# A nanobody against an integrase DNA-binding domain

The surface this nanobody covers is a stretch of β-strands and adjoining loops, where lysines and arginines lie among small, aliphatic and aromatic residues. It belongs to an integrase DNA-binding domain-containing protein from Nitrosomonas.

Target sequence: MLTDTAIRNAKPKDKPYKMADSGGLYLLVKSAGKYWRMHYRYADKRKTLAIGVYPTVNLLSARKKRDEARDLLIKEIDPVLVKAISKQVKKYAHENTFQTIALEWHAKQSATWAESTSLAPI

Starting nanobody: DVQLVESGGGLVQAGGSLRLSCAASGFLFSDYDMYWGRQAPGKGREWVSDIDGDDGDTYYASSVKGRFTISRDNAKNTLYLQMNNLKPEDTALYYCVKEPDIWDGDGGDVWGQGTQVTVSS

The predicted pose of the binder on its target:
Amino acid sequence: MLTDTAIRNAKPKDKPYKMADSGGLYLLVKSAGKYWRMHYRYADKRKTLAIGVYPTVNLLSARKKRDEARDLLIKEIDPVLVKAISKQVKKYAHENTFQTIALEWHAKQSATWAESTSLAPI
Amino acid sequence: DVQLVESGGGLVQAGGSLRLSCAASGFLFSDYDMYWGRQAPGKGREWVSDIDGDDGDTYYASSVKGRFTISRDNAKNTLYLQMNNLKPEDTALYYCVKEPDIWDGDGGDVWGQGTQVTVSS
């Protein structure tokens, strides 16, 4: 398991290297920086999820993102696909902020109305 | 047991090319990162090039970048190093190396016996 001290003191070498935590989470150390990644298997393939860049993403945050990815895997959902979809939704929302706010407000109203009645409209 | 058998070394003139091969057995080859190391006469072991097992990312030491190309064929359990524009300073015993699973507490790098590359000027 990694410690904050070990991560902070990790220095790049000529060869990129990996520092293992647990649950497939590791820190890739290379000259350009320190990168959180996660190895996992999905549909009989070994895959890698890019989680973020140290120190912007610290150890606790990296572990939380790992755990979220593991929860998706339990549900048989590929975390890489969810990340790709989330990026596309954020790009759309950035370009259509007013419409996105209005839709979000409407969705909240519909959910509140549905919770107060057993016959929720569409 | 893990076995790594290198081949394709030899004597070549400067500016020439060689292709090294490493036949791997005793482990699920596609699951592991692999690299080439080398040891020049009277010197320590030096990392040359690395290839990731799952997404195929490649990395090179600055001394070989642009001249050497690492690749792998997971169906044949074989690691390759294409070496172009060879220089006398590339003269070394070249090793195929299996990296451990980074969560395996007992694991270390496993080195082959090596194949000699000699570059004459």

All structures and binding effects described here come from prediction, not measurement. Residues are numbered sequentially along each chain, without an antibody numbering scheme. Every mutation is in the binder, and each design is built from and compared with the current lead, initially the starting nanobody.

## CDR1 and CDR2 against the strands

Does D33Y, in CDR1, improve predicted recognition of the target? No, it worsens greatly. Binder D33 forms a salt bridge with target K18, which a neutral, bulky tyrosine cannot replace. The variant has no reliable modelled pose, so lost charge and crowding are only possible explanations.

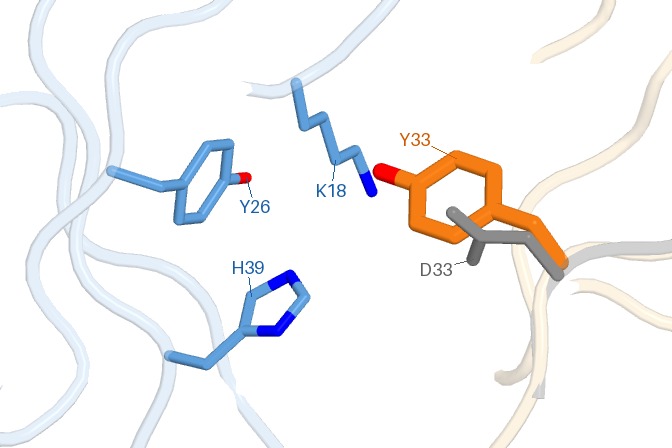
D33Y laid onto the earlier design's pose, with the old side chain gray, the new one orange, and target K18, Y26 and H39 blue. The close-ups each come from a single predicted structure, whose polar contacts are dashed; a bond that most other predictions lack is treated as absent in the text.

What affinity change is expected from D55I, in CDR2? A large increase. The aspartate only grazes target R37 and T48, whereas isoleucine rests against T48, whose methyl group suits a nonpolar neighbor. Elsewhere, binder D33 gains a salt bridge to target R46, binder D54 hydrogen-bonds to the T48 backbone, and binder E99 replaces D52 as a partner of target K18. The benefit may owe something to this wider rearrangement. This design becomes the current lead.

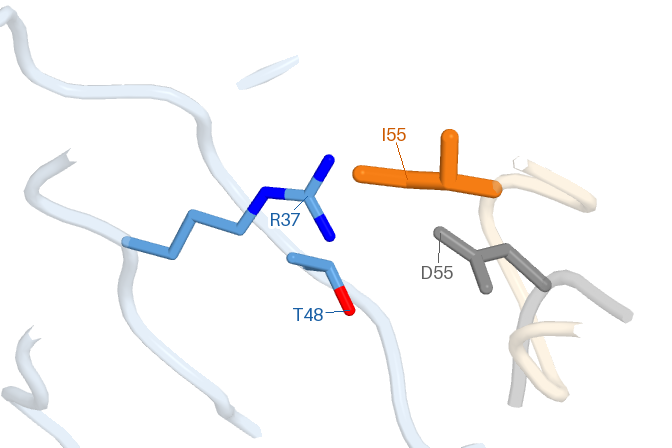
D55I beside target R37 and T48.

Is the D54N design predicted to bind more strongly or more weakly than the current lead? Much more weakly. Binder D54 lies against target K47 and hydrogen-bonds to the backbone of T48. Asparagine has nearly the same shape, yet the variant cannot be placed with confidence, suggesting that negative charge matters in this basic neighborhood.

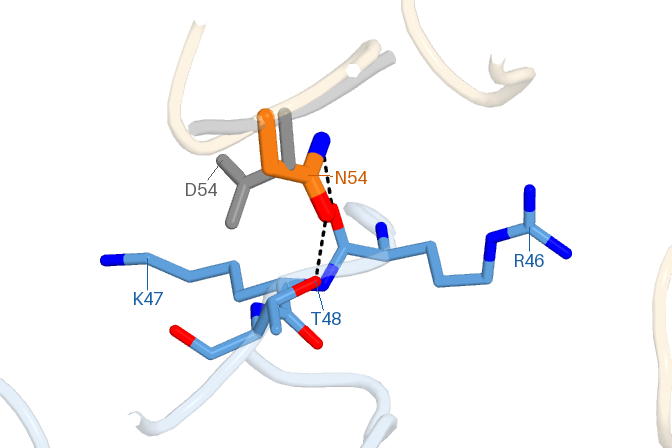
D54N near target R46, K47 and T48.

Does I55Q improve modelled recognition? No, recognition worsens. Glutamine keeps the contact with target T48 and adds a hydrogen bond to its backbone, while binder D54 gains a salt bridge to target R46. These apparent gains do not explain the decline.

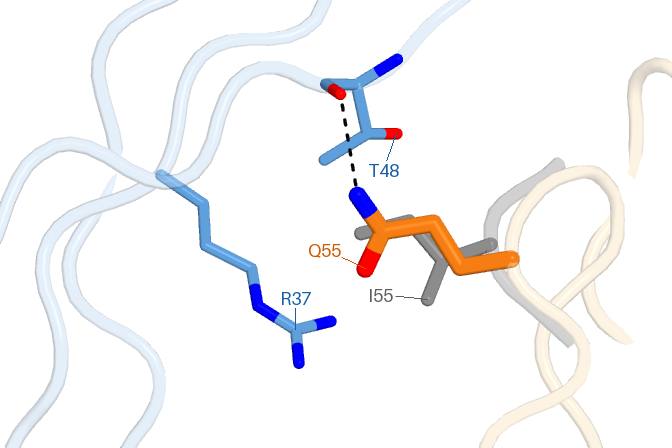
I55Q with target R37 and T48.

## CDR1 and CDR3

How should predicted affinity change when Y35M in CDR1 joins E99G and I102V in CDR3? It falls sharply. In the current lead, binder Y35 leans on target K15, binder E99 pairs with target K15 and K18, and binder I102 contacts target K18 and Y26. The mutations remove a ring, a charge and some nonpolar bulk, leaving no dependable pose. Their separate effects cannot be told apart.

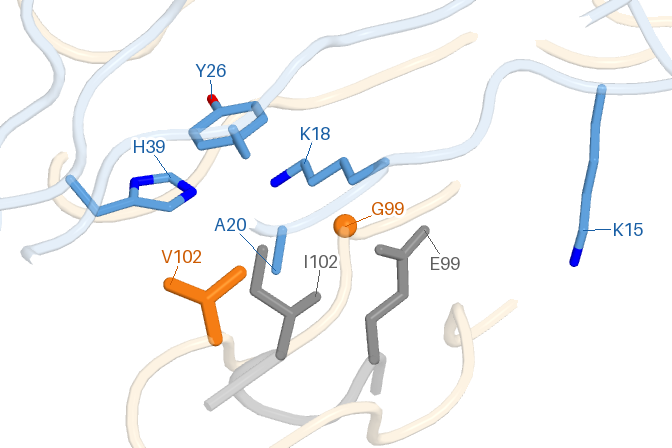
I102V and E99G among target K15, K18, A20, Y26 and H39.

Does D31L, in CDR1, make a stronger or weaker predicted binder? A far weaker one. Binder D31 forms a salt bridge with target R41 and hydrogen-bonds to target R46. Leucine still touches R46 and keeps the bond made through its own backbone, but loses the salt bridge and the side-chain hydrogen bond. New contacts between binder D54 and R46 apparently cannot compensate.

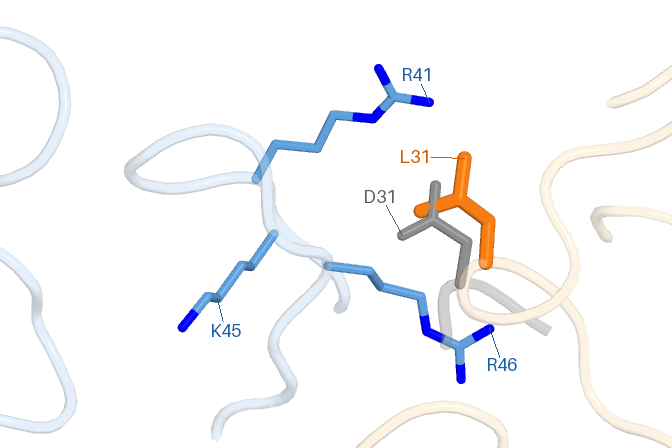
D31L beside target R41, K45 and R46.

Does D104N, in CDR3, confer better predicted recognition? Yes, recognition improves. Neither the aspartate nor the asparagine touches the target consistently, so the contacts offer no explanation. The current lead now carries D55I and D104N.

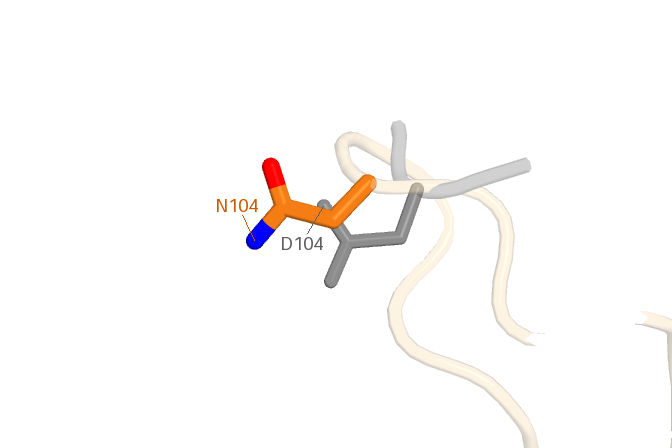
D104N, with no target residue close enough to be drawn.

## CDR2 and CDR3 near target T48 and K15

What is the expected affinity change for I55D, which restores the starting residue? A large decrease. Binder I55 sits against target T48, and with aspartate back the complex has no well-defined pose. This agrees with the earlier comparison: in this background, nonpolar contact seems to serve position 55 better.

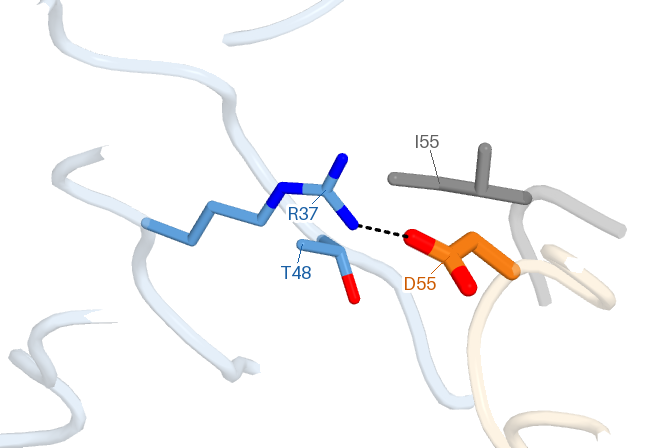
I55D near target R37 and T48.

Is the design with D50Y, in CDR2, computed to be stronger or weaker than the current lead? Weaker. A salt bridge to target K15 gives way to tyrosine packing against the same lysine. Binder W47 gains a hydrogen bond to the target D14 backbone, and binder D52 takes over from E99 at target K18, while binder D31 loses its bond to the target R46 backbone. On balance, the exchange appears unfavorable here.

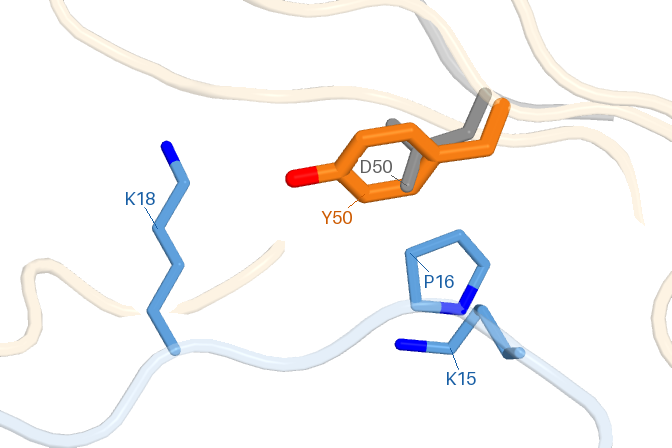
D50Y with target K15, P16 and K18.

Does E99D improve recognition in the prediction? No, it worsens markedly. Binder E99 forms salt bridges with target K15 and K18, but aspartate keeps only the one to K15. The charge is unchanged, so the likely cause is reach, as aspartate is a methylene shorter.

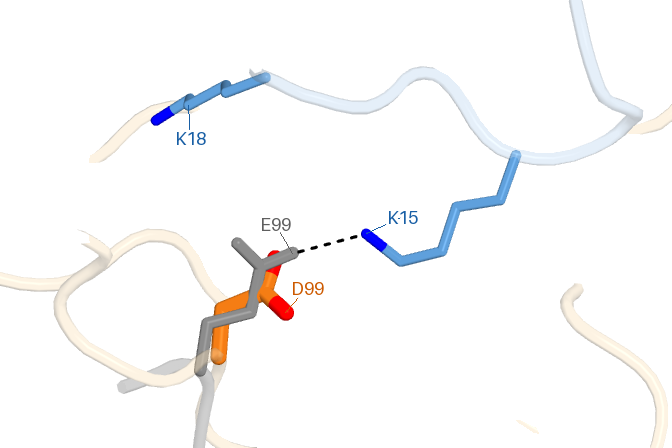
E99D beside target K15 and K18.

What happens to expected affinity when D50Y and I55D are combined with G105Q in CDR3? It increases. Binder Y50 now lies against target P16 as well as K15, and binder D55 forms a salt bridge with target R37. Binder D52 and D54 both gain salt bridges to target K18, and D54 also hydrogen-bonds to target Y26. In exchange, binder D31 and D33 each give up a polar contact with target R46, and binder W47 leaves target P16.

D50Y and I55D each lower predicted binding alone, so their effects depend on context. Binder position 105 makes no lasting target contact before or after. Replacing its flexible glycine might alter CDR3, but no design isolates that mutation. All three are carried into the current lead, alongside D104N.

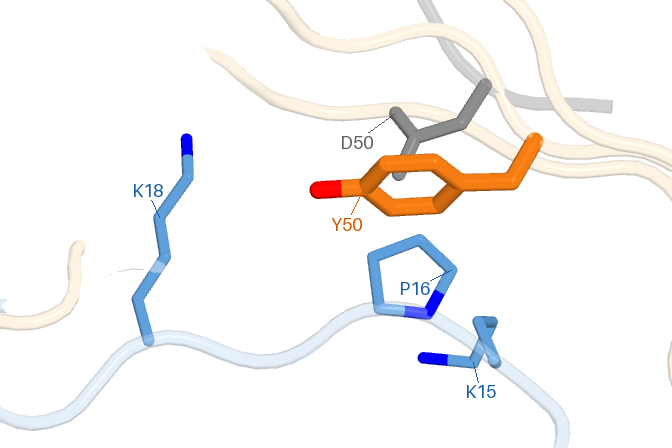
D50Y in the combined design, with target K15, P16 and K18.

## CDR3 over target Y26

Is I102D predicted to strengthen or weaken binding? To weaken it greatly. Binder I102 nestles against target K18, Y26 and H39, where rings and the lysine's hydrocarbon stem suit a nonpolar side chain. Aspartate yields no trustworthy pose. It probably sacrifices packing and is costly to strip of water, even beside a lysine.

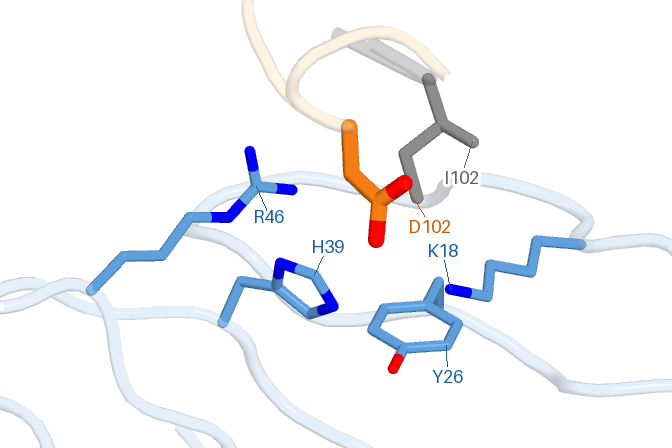
I102D among target K18, Y26, H39 and R46.

Does W103Q give better modelled recognition? No, recognition declines. Binder W103 spreads over target A20, G24, L25 and Y26 and hydrogen-bonds to H39. Glutamine retains only the contact with G24, suggesting that this patch favors a broad ring.

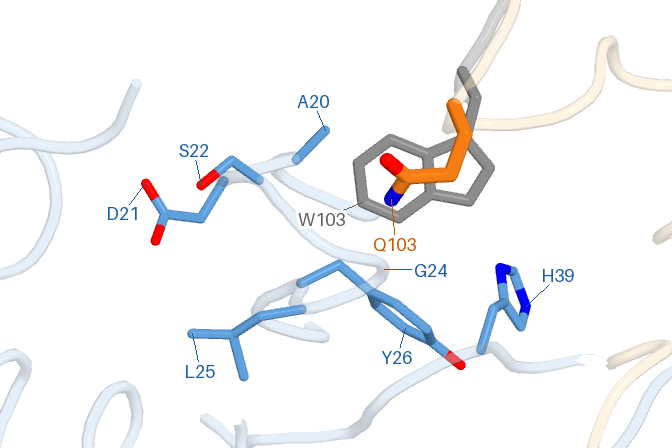
W103Q over the target patch that includes A20, G24, L25, Y26 and H39.

## CDR1 beside target R41

What affinity change is expected for the binder's L28E? None to speak of. The leucine only brushes target R41, and glutamate finds no steady partner, so little seems to be at stake. A salt bridge appears between binder D57 and target K30 without evident benefit, and the mutation is not kept.

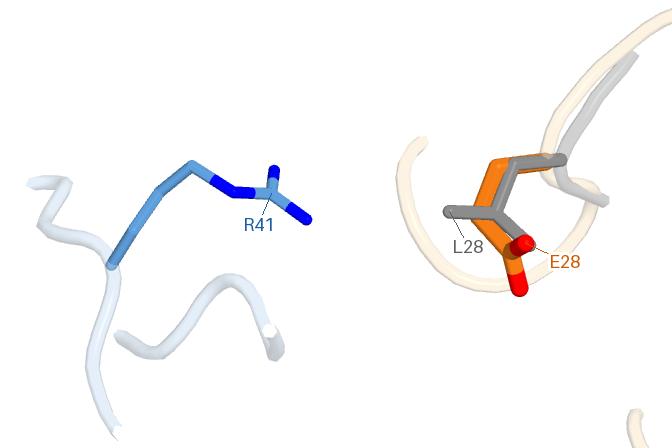
Binder L28E near target R41.

Is the D31E design a stronger or weaker predicted binder? Neither, it is about level with the current lead. Glutamate preserves the salt bridge to target R41, along with the packing and backbone hydrogen bond to target R46. Set beside D31L, this suggests that charge matters more than length here. The current lead keeps D31.

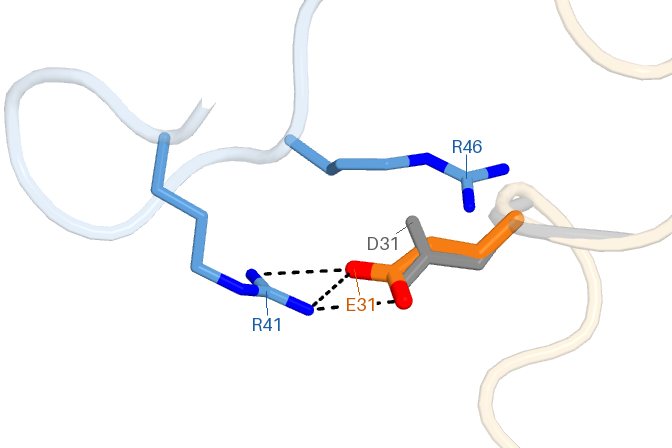
D31E with target R41 and R46.

## CDR2 and its neighbors across the site

What is the expected effect on affinity of D31E, Y50D and D54K together? A large decrease, with no reliable pose. D31E is tolerated alone, while Y50D removes the ring lying on target K15 and P16. D54K puts a positive charge where aspartate pairs with target K18, R37 and R46. Repulsion there is plausible, but this design cannot assign the loss to one mutation.

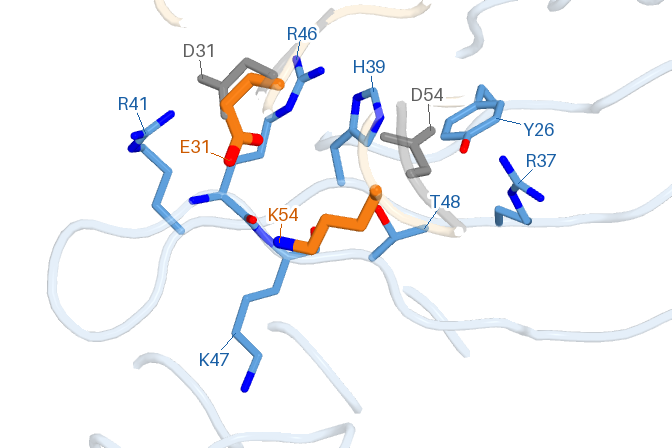
D54K and D31E laid onto the earlier design's pose, with target residues including R37, H39, R41 and R46.

Does Y59A, in CDR2, improve predicted recognition? No, recognition is essentially unaffected. Binder Y59 touches target P16 and K30 and hydrogen-bonds to the latter, whereas alanine reaches only P16. Binder D57 gains a salt bridge to K30, which may offset the loss. The current lead is unchanged.

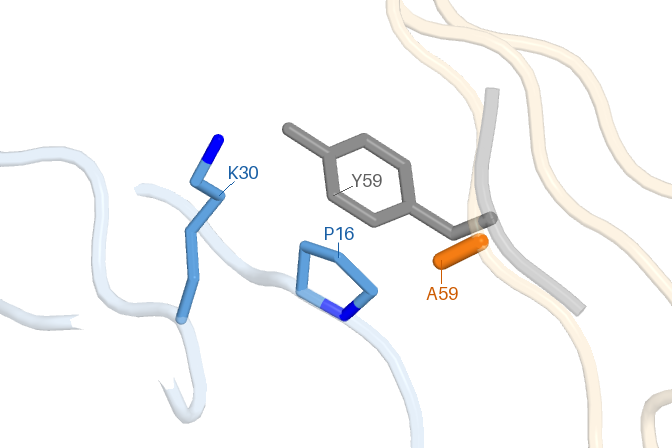
Y59A beside target P16 and K30.

Is the D54S design modelled as stronger or weaker than the current lead? Far weaker. Serine keeps hydrogen bonds to target H39 and T48 and touches R46, but loses the bond to Y26 and the salt bridges to K18, R37 and R46. Other contacts shift too, including a new pairing of binder D57 with target R37. As with asparagine, a neutral polar group seems a poor substitute for the charge.

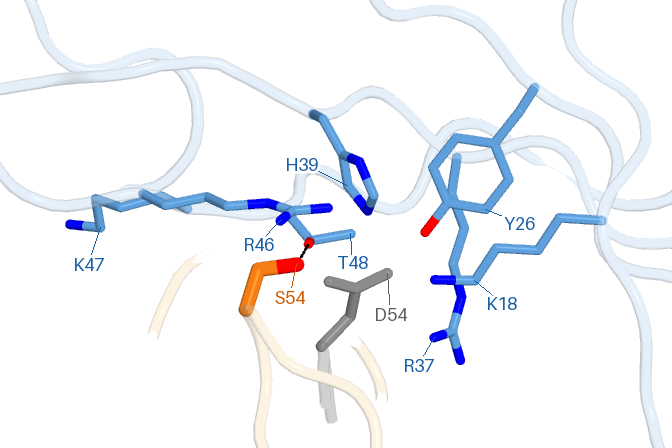
D54S among target K18, Y26, R37, H39, R46 and T48.

## What the target wants from a binder

The best design overall differs from the start by D50Y, D104N and G105Q, with position 55 back at aspartate. It is predicted to bind far better than the starting nanobody, through a confidently modelled interface.

Final sequence: DVQLVESGGGLVQAGGSLRLSCAASGFLFSDYDMYWGRQAPGKGREWVSYIDGDDGDTYYASSVKGRFTISRDNAKNTLYLQMNNLKPEDTALYYCVKEPDIWNQDGGDVWGQGTQVTVSS

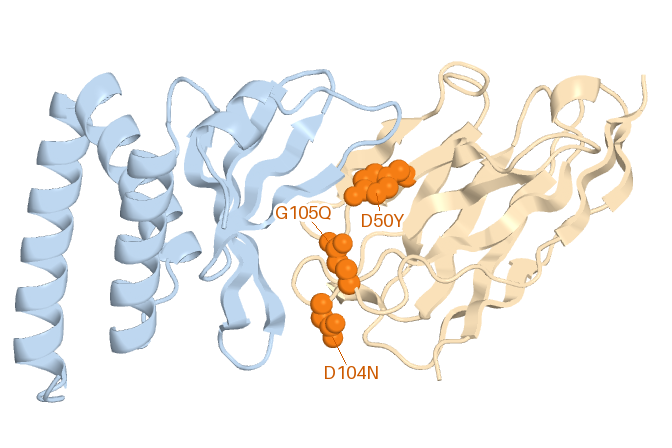
The whole final complex, with the target pale blue, the binder pale orange and side chains that differ from the start as orange spheres.

The predictions favor acids placed to meet the target's lysines and arginines. Binder position 54 does best with aspartate, which in the final design engages target K18, R37 and R46. Binder position 31 accepts either acid opposite target R41, position 33 prefers aspartate to tyrosine opposite target K18, and position 99 prefers the longer glutamate near target K15.

They also favor nonpolar packing over target Y26, supplied by isoleucine at binder position 102 and tryptophan at 103. Binder positions 50 and 55 are best judged together: D50 with I55 is preferred alongside G105, but Y50, D55 and Q105 do better as a set. Asparagine is favored over aspartate at 104 despite making no steady contact, and positions 28 and 59 tolerate the mutations tried.

The changes to avoid, on these predictions, are removing the charge at binder position 31, 33 or 54, shortening E99, and putting polar side chains at 102 or 103. Even on this basic surface, a negative charge appears to help only where it is well placed.